Mutating an antibody Fv against a YcaO domain-containing protein

The target is a YcaO domain-containing protein from Streptomycetaceae, or possibly one domain of it: MATATLVGPNSDHVLDRTLLGALLWAVAEKDSGLQHVTVAARPGRTDVVLFYTGTSPCAADAAGADLCRRALWAASQLDGWRLRPGPR

The starting antibody Fv, with each chain numbered sequentially, is: VH: QLQLQESGPGLVKPSETLTLTCTVSGGSVSTSGYLWVWIRQPPGKGLEWIGHIFKGGITNYNPSLKSRVTVSVDTSKNQFSLKLNSVAATDTALYYCARARFDYNNLALDIWGQGTLVTVSS VL: QSALTQPASVSGSPGQSITISCTGTSSDVDDYYGFSWYQQHPGKAPELMIYKDSERPSGVSDRFSGSKSGNTASLTISGLQAEDEADYYCSSNLQNGPFVFGGGTKLTVL

Predicted structure:
């Protein structure tokens, strides 16, 4: 299980949970081992829980951060959002 | 050998819309793992990323241009395109299309078109 | 202002080694994919010389090497030749977009 937090451009913006889930699946590499994505969207903050097959907790957290970075780089729908630094 | 070729008008009037097309040959615009990118270079100045398109219609744009720019793909013609609205003299530049790898830990503009000059003038 | 700072120009004589620096100056620069370097001769498109800080694409001379220390990337050209005279751009990424370029460095070979 991996967790990541995205922080919005302001405290009023709520990401579309279905949109973010679709983006994360779209930028996932074919053989990444990603099994499931859960998104908890709140004003100015979005928490993502990711489930990877066959990985340690540290490796899963790194893979989850990488996936979020790929989505942030690829999609203008995430403009102004940033990945919050955290335990990796 | 994958090659990229820009096409479009060399002269555009102020306030009009600039449309450029990049034709991909020796490969497919549908190949996964790549971004299809537009970059420009004003005369005598540096490189500026405009935007890109990725599989599934996923796009991203330079924030300074975002309100005026659209990038799209036409898989049937093996092309991707740039549309820049409401042009001004400051949009005069060489425009490049390019391909970027979008692999795990690898992001590099490995193939560039030759560039096409667009002048915005009355 | 670019988030990546390069010197405007550098010069060297044939056979010398020169180094071009590129320093990230904004907290928004995310060097996760590392730095890339592009060479641009007059009237030509840029060409990828270095990616992931120090990797050379196939076909690029081993006279070109890249390194990184902290938030500063360096391109070193050894055995300088007349044909190395060109503009050189570093590139990295922002969180909200994959490409940011330095302002460019003109290399003059004396």
């Amino acid at each position: 299980m991996a967790t990541a937090t995205l922080v919005g451009p302001n405290s009023d913006h709520v990401l579309d949970r279905t949109l973010l889930g679709a983006l994360l699946w779209a930028v996932a590499e074919k053989d990444s081992g990603l099994q499931h994505v859960t998104v908890a969207a709140r004003p100015g903050r979005t928490d993502v829980v990711l489930f990877y097959t066959g990985t340690s907790p540290c490796a899963a957290d790194a893979a989850g951060a990488d996936l979020c970075r790929r989505a942030l780089w690829a999609a203008s729908q995430l403009d102004g959002w940033r990945l919050r630094p955290g335990p990796r | 050998q994958l090659q990229l070729q820009e096409s479009g008008p060399g002269l555009v009037k102020p306030s009009e819309t600039l449309t450029l097309t990049c034709t991909v040959s020796g490969g497919s615009v549908s190949t996964s793992g790549y971004l299809w990118v537009w970059i420009r270079q004003p005369p005598g100045k540096g490189l500026e990323w405009i935007g890109h398109i990725f599989k599934g219609g996923i796009t991203n744009y330079n924030p300074s241009l975002k309100s005026r720019v659209t990038v799209s793909v036409d898989t049937s013609k093996n092309q991707f395109s740039l549309k820049l609205n409401s042009v001004a003299a400051t949009d005069t530049a060489l425009y490049y299309c390019a391909r970027a790898r979008f692999d795990y830990n690898n992001l590099a503009l490995d193939i560039w078109g030759q560039g096409t000059l667009v002048t915005v003038s009355s | 202002q670019s988030a990546l700072t390069q010197p405007a120009s550098v010069s060297g004589s044939p056979g010398q080694s020169i180094t071009i620096s590129c320093t990230g100056t904004s907290s928004d620069v995310d060097d996760y994919y590392g730095f890339s370097w592009y060479q641009q001769h007059p009237g030509k498109a840029p060409e990828l010389m270095i990616y992931k800080d120090s990797e050379r694409p196939s076909g690029v001379s081993d006279r070109f090497s890249g390194s990184k220390s902290g938030n500063t990337a360096s391109l070193t050209i050894s055995g300088l030749q007349a044909e190395d005279e060109a503009d050189y751009y570093c590139s990295s990424n922002l969180q909200n977009g994959p490409f940011v370029f330095g302002g460019g460095t003109k290399l003059t070979v004396l």

All structures and changes in binding described here come from computation, not from measurement.

Round 1 makes the mutation heavy I58→L in CDR-H2, and predicted affinity is lower than for the starting design. The isoleucine rests against a hydrophobic patch formed by target L23, A74 and A75. With leucine, the complex cannot be modelled reliably, so there are no new contacts to compare. Because the two side chains are isomers, the patch probably responds to where the chain branches. The starting design remains the running best.

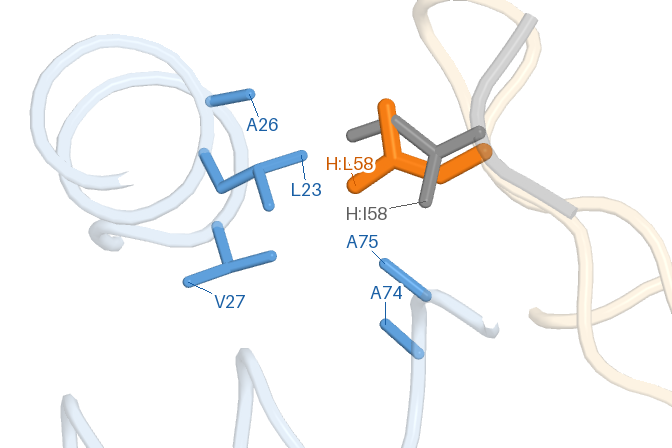
Heavy I58→L, with the old side chain in gray, the new one in orange, and target L23, A26, V27, A74 and A75 in blue. In every panel, a dashed line is a polar contact in that particular model; some don't hold up in repeat predictions, and the text doesn't count them.

In round 2, heavy Y104→R in CDR-H3 comes out ahead in the prediction. The tyrosine lies against target E29 and hydrogen-bonds to it through its own backbone. Arginine keeps that bond and adds a salt bridge to E29. Pairing opposite charges plausibly outweighs a loss nearby, the hydrogen bond from the heavy F102 backbone to target R70. This variant becomes the running best.

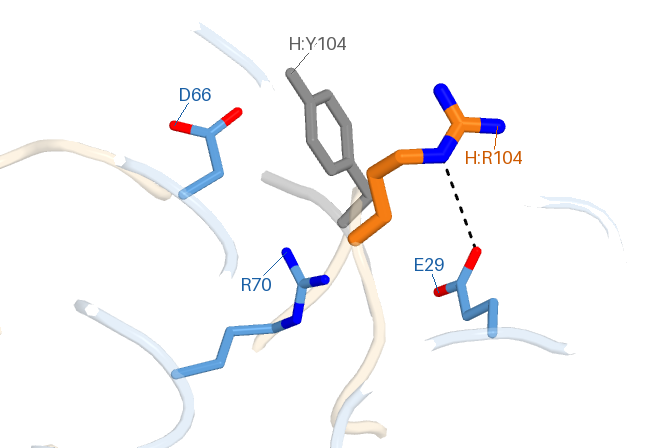
Heavy Y104→R, shown with target E29, D66 and R70.

Round 3 tries light P98→L in CDR-L3, which the calculation strongly disfavors. The proline only grazes target W73, and the leucine variant has no dependable placement on the target. So slight a contact does not explain so large a setback, though proline restricts the backbone and may be holding the loop in shape. The mutation is dropped.

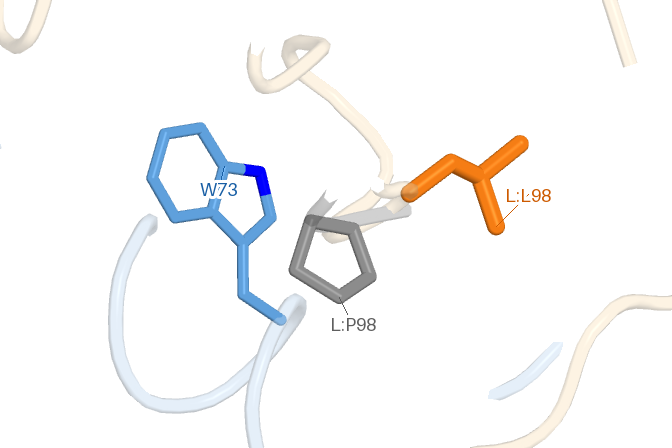
Light P98→L near target W73, with the variant laid onto the earlier design's pose.

With heavy N60→L in CDR-H2, round 4 gives a much lower predicted affinity. The asparagine hydrogen-bonds to the backbone of target W73 and sits against A75 and S76. Leucine is similar in size but has no amide with which to make that bond. This is a likely cause, although the variant's structure is too uncertain to confirm it. Heavy N60 stays.

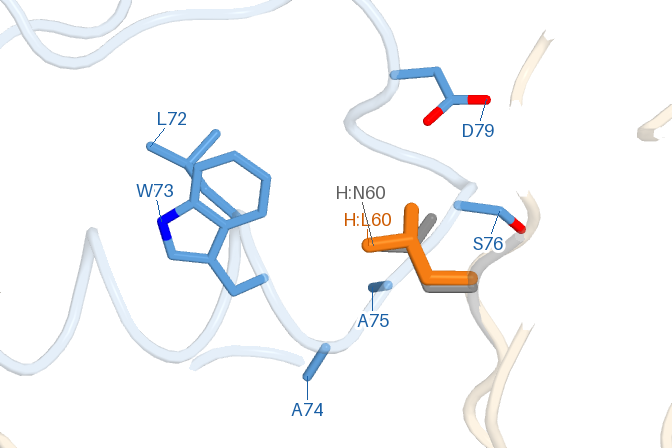
Heavy N60→L beside target residues L72 through S76 and D79.

Round 5 introduces heavy F54→Y in CDR-H2, and the modelled interface improves. Both rings lean on target V27, so the visible differences lie elsewhere. Heavy H52 gains a hydrogen bond to the backbone of target W73, the heavy F102 backbone regains its bond to target R70, and heavy R104 settles against target D66. An unfavorable approach between the negative charges of heavy D103 and target E29 also disappears.

In exchange, heavy R104 loses its backbone bond to target E29, and light D30 its salt bridge to target R69. The added hydroxyl seems to act through a shift in how the loops sit. Heavy Y54 joins heavy R104 in the running best.

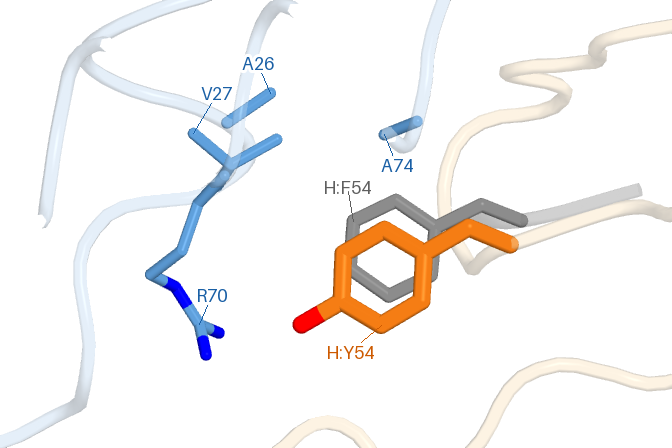
Heavy F54→Y among target A26, V27, R70 and A74.

In round 6, light N96→P in CDR-L3 falls far behind in the prediction. The asparagine brushes target D79, G80, W81 and R82, whereas proline keeps only a faint contact with G80. These marginal contacts say little about the size of the drop. Proline also removes a backbone NH and limits the loop's conformations, which may be the real cost. The running best is unchanged.

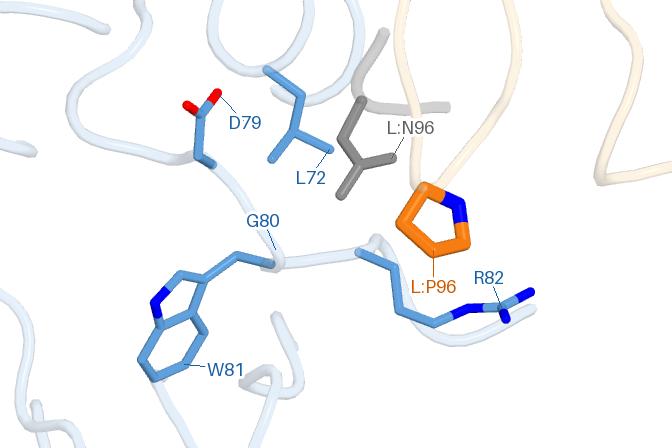
Light N96→P with target L72 and the stretch from D79 to R82.

Round 7 returns to CDR-H2 with heavy Y54→V, and the modelled interface deteriorates sharply. Valine meets target A26 instead of V27. Heavy F102 loses both its backbone bond to target R70 and its contact with A74, while heavy K66 loses a hydrogen bond to the backbone of target S76. Taken with round 5, this suggests that the site needs the reach of an aromatic ring. Tyrosine is retained.

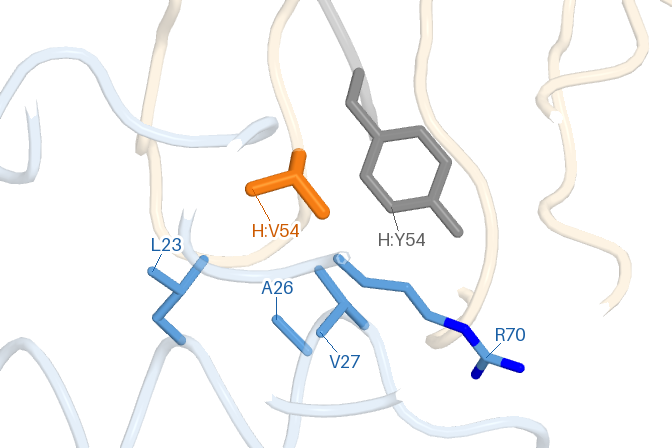
Heavy Y54→V, shown with target L23, A26, V27 and R70.

Predicted affinity is much lower for round 8, heavy N105→Y in CDR-H3. The asparagine lightly touches target D66, R69 and W73, while tyrosine only skims D66. Some contacts appear elsewhere, including a salt bridge from light D30 to target R69, but the bridge from light D31 to target R82 goes, as does the bond from heavy H52 to target W73. The ring may displace its neighbors while adding little itself, and it is not kept.

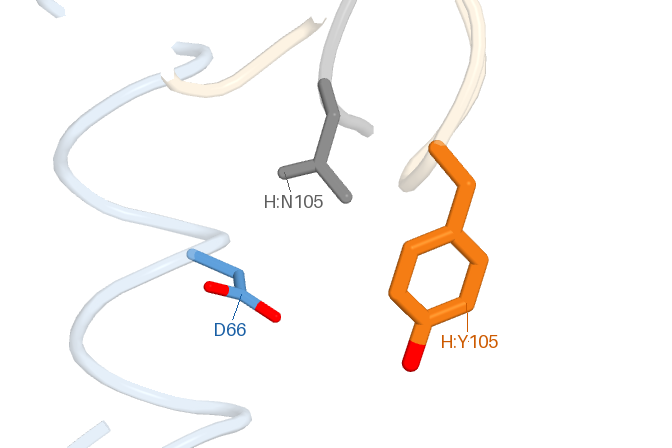
Heavy N105→Y near target D66, with the old binder laid onto the new pose.

Round 9 tests heavy R104→Q in CDR-H3, and it comes out far behind in the prediction. In the running best, the arginine lies against target D66 and forms a salt bridge with it. Glutamine offers only a backbone hydrogen bond to target E29, and new contacts from light D30 and Y32 do not compensate. Since neutral tyrosine also does less well, positive charge appears to suit this acidic part of the target. Arginine stays.

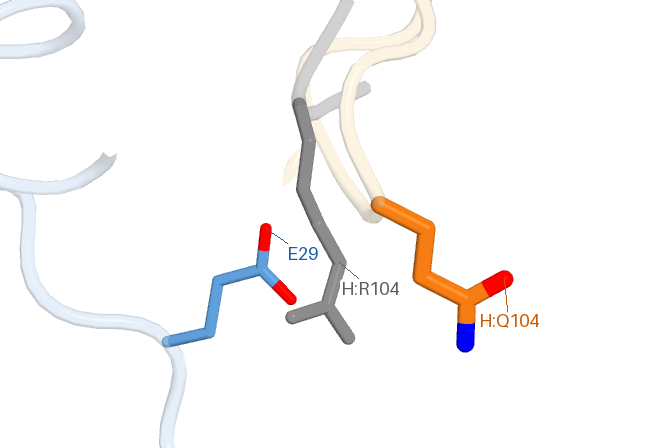
Heavy R104→Q near target E29, with the old binder laid onto the new pose.

Light D28→W in CDR-L1, the mutation of round 10, is heavily disfavored by the calculation. The aspartate has no stable contact with the target, and tryptophan just reaches target R82. Despite gains at light D30 and Y32, light D31 loses its salt bridge to R82 and light L94 its backbone bond to target W73. Bulk at the rim can apparently disturb contacts farther in. The running best keeps its aspartate.

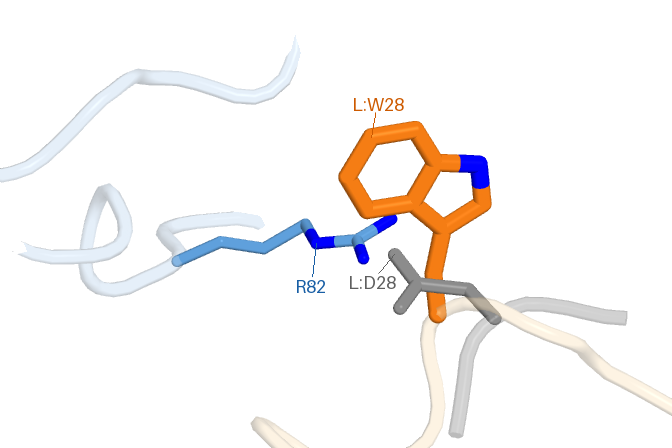
Light D28→W beside target R82.

In round 11, light P98→K in CDR-L3 lowers predicted affinity. The proline, which by now rests against target W73, gives way to a lysine that hydrogen-bonds to target S76 and forms a salt bridge with D79. Heavy N60 and Y61 also gain bonds to S76, but heavy T59 loses one to it, and heavy H52 loses its bond to target A74. As leucine also fares poorly here, proline's fit and rigidity seem worth more than the new polar contacts. It stays in place.

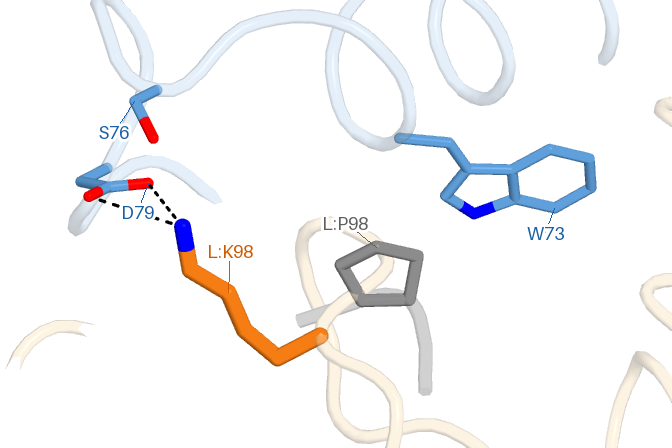
Light P98→K with target W73, S76 and D79.

Round 12 makes heavy H52→W in CDR-H2, and predicted affinity falls steeply. The histidine hydrogen-bonds to the target backbone at W73 and A74. No trustworthy arrangement emerges for the tryptophan variant. A reasonable inference is that the larger ring cannot fit so close to the target's main chain while preserving those bonds. Histidine is kept.

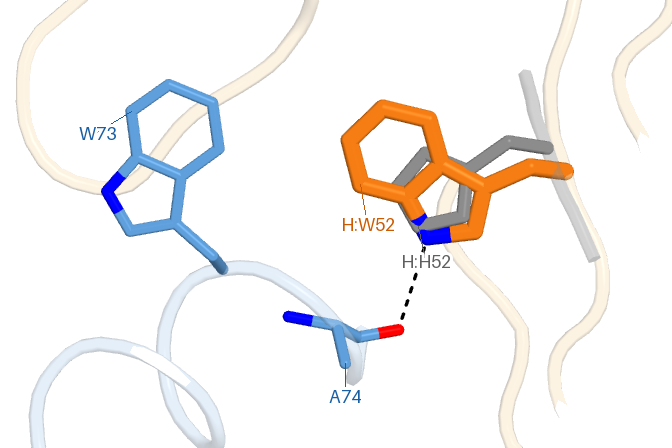
Heavy H52→W next to target W73 and A74.

The calculation disfavors round 13, heavy N105→K in CDR-H3. The asparagine's glancing contacts with target D66, R69 and W73 vanish, and lysine finds no steady partner. Light Y32 gains contact with target D66 and R69, but heavy R104 no longer lies against D66 and heavy H52 loses its bond to target W73. With tyrosine also behind, this position seems to prefer a compact residue. The asparagine remains.

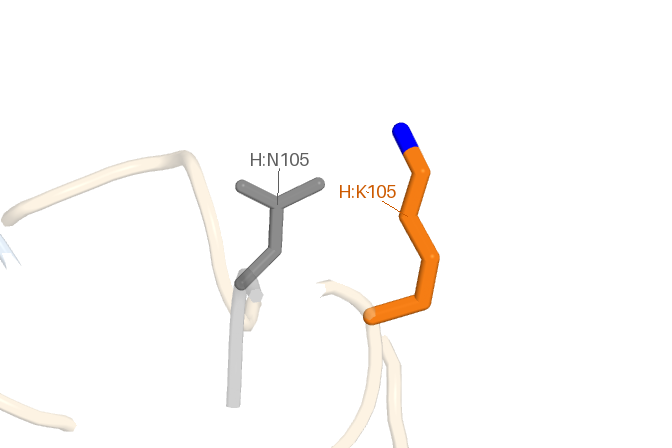
Heavy N105→K, with the old binder laid onto the new pose and no target residue close enough to draw.

In round 14, light N93→F in CDR-L3 makes the modelled interface deteriorate greatly. Both side chains contact target W73, so the local picture does not explain the result. Farther away, light Y32 gains contacts with target D66, while heavy H52, N60 and K66 lose contacts with target W73, A74 and S76, respectively. The larger ring may shift that target segment relative to the heavy chain. The mutation is discarded.

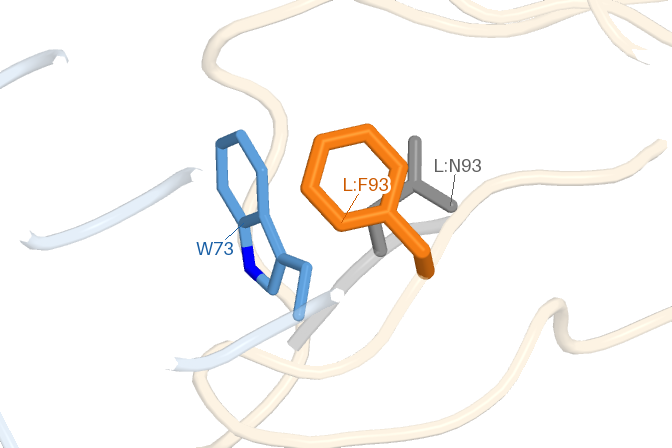
Light N93→F beside target W73.

Round 15 brings light Y33→E in CDR-L1, and predicted affinity is higher. The tyrosine lies against target R69 and W73, and glutamate preserves both contacts while adding a salt bridge to R69. Hydrogen bonds also form from heavy Y54 to the backbone of target A26, and from the heavy N105 backbone to target D66.

Against this, heavy F102 gives up its bond to target R70 and its contact with A74, and heavy K66 its bond to target S76. As in round 2, a complementary charge probably tips the balance. Light E33 is carried into the running best with heavy Y54 and R104.

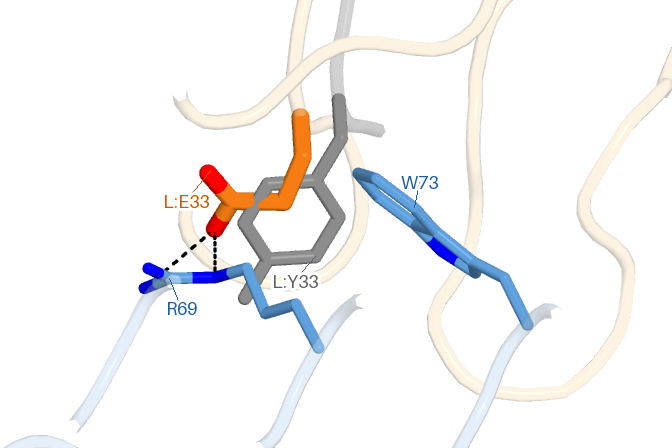
Light Y33→E with target R69 and W73.

Heavy L107→N in CDR-H3 puts round 16 far behind in the prediction. Either residue touches target W73, but a polar amide is presumably a poorer partner for the indole ring than leucine's hydrocarbon. Heavy F102 recovers its earlier contacts, yet the hydrogen bonds just gained by heavy Y54 and N105 disappear, and light E33 no longer nestles against target R69. Leucine is retained.

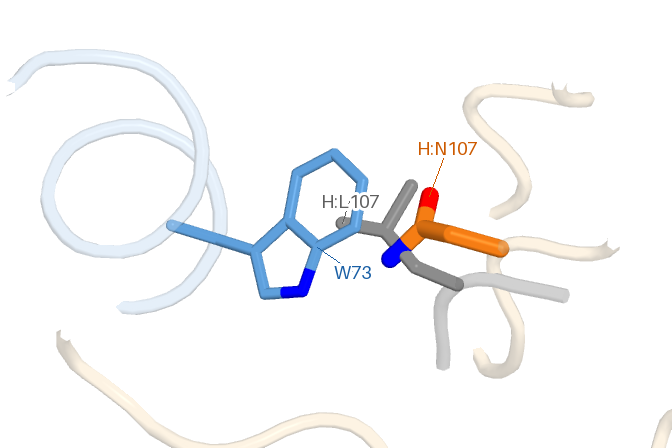
Heavy L107→N next to target W73.

Round 17 tries heavy N60→P in CDR-H2, giving a much lower predicted affinity. Proline still meets target A74 and A75, but lacks the asparagine's hydrogen bond to the W73 backbone and its contact with S76. The main-chain pairing of heavy T59 with target S76 also breaks, as does the bond from heavy H52 to target A74. Neither proline nor leucine has a side-chain amide, which points to that group as the important feature. The running best stands.

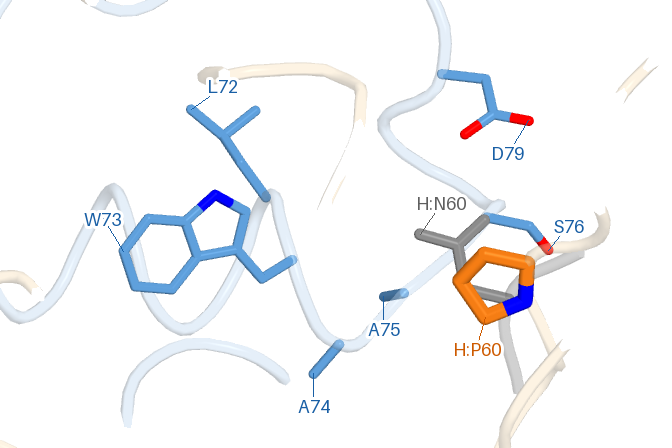
Heavy N60→P alongside target residues L72 through S76 and D79.

In round 18, light L94→M in CDR-L3 leaves predicted affinity about the same. Both residues hydrogen-bond to target W73 through their backbone, which probably explains why exchanging similar hydrophobic side chains matters little. The running best keeps leucine.

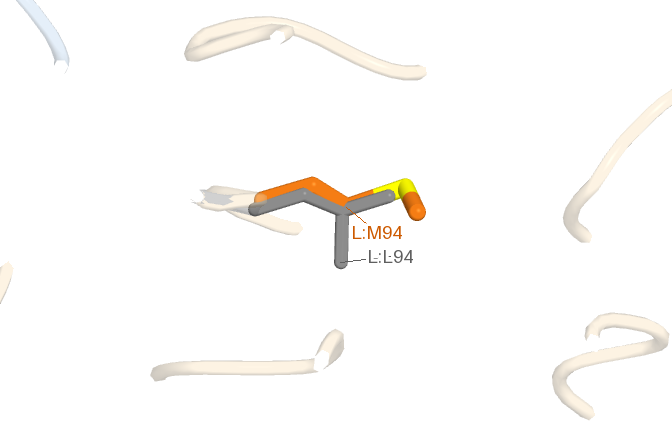
Light L94→M, with no target residue near enough to be drawn.

The best design overall combines heavy F54→Y + heavy Y104→R + light Y33→E. It comes out far ahead of the starting design in the prediction, and its interface is modelled with confidence.

Its sequence is: VH: QLQLQESGPGLVKPSETLTLTCTVSGGSVSTSGYLWVWIRQPPGKGLEWIGHIYKGGITNYNPSLKSRVTVSVDTSKNQFSLKLNSVAATDTALYYCARARFDRNNLALDIWGQGTLVTVSS VL: QSALTQPASVSGSPGQSITISCTGTSSDVDDYEGFSWYQQHPGKAPELMIYKDSERPSGVSDRFSGSKSGNTASLTISGLQAEDEADYYCSSNLQNGPFVFGGGTKLTVL

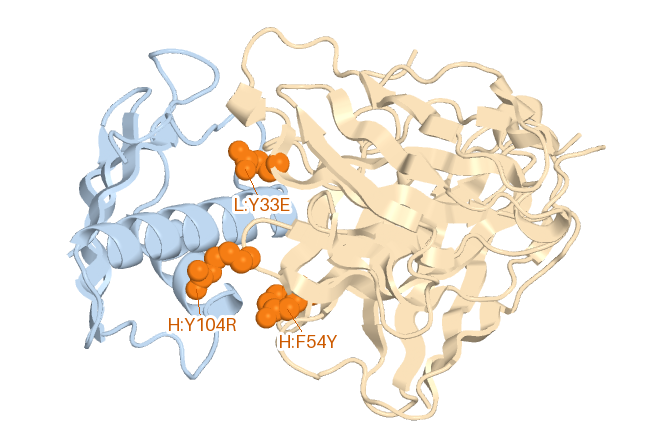
The whole final complex, with the target in pale blue, the binder in pale orange, and the side chains that differ from the start as orange spheres.

The predictions favor a binder that closely follows the target from W73 to S76. In CDR-H2, this calls for modestly sized polar side chains at heavy H52 and N60 to bond with the target backbone, main-chain pairing at heavy T59, and isoleucine at heavy 58 for the hydrophobic patch. Heavy 54 does best with an aromatic ring against target V27, preferably tyrosine. Around target W73, the preferred residues are hydrophobic heavy L107, small light N93 and rigid light P98, while light 94 contributes through its backbone and tolerates methionine.

Beyond this center, the calculation favors complementary charges: arginine at heavy 104 near target D66 and E29, and glutamate at light 33 facing target R69. The salt bridge from framework residue heavy K66 to target D79 and the contacts of light Q95 with target R82 and L83 appear in both the starting and final models, although no round tests them.

The predictions argue against adding bulk at heavy 52, heavy 105, light 28 or light 93, against introducing proline at heavy 60 or light 96, and against removing it at light 98. New salt bridges are favored where they leave the hydrogen bonds of CDR-H2 and the packing around target W73 in place.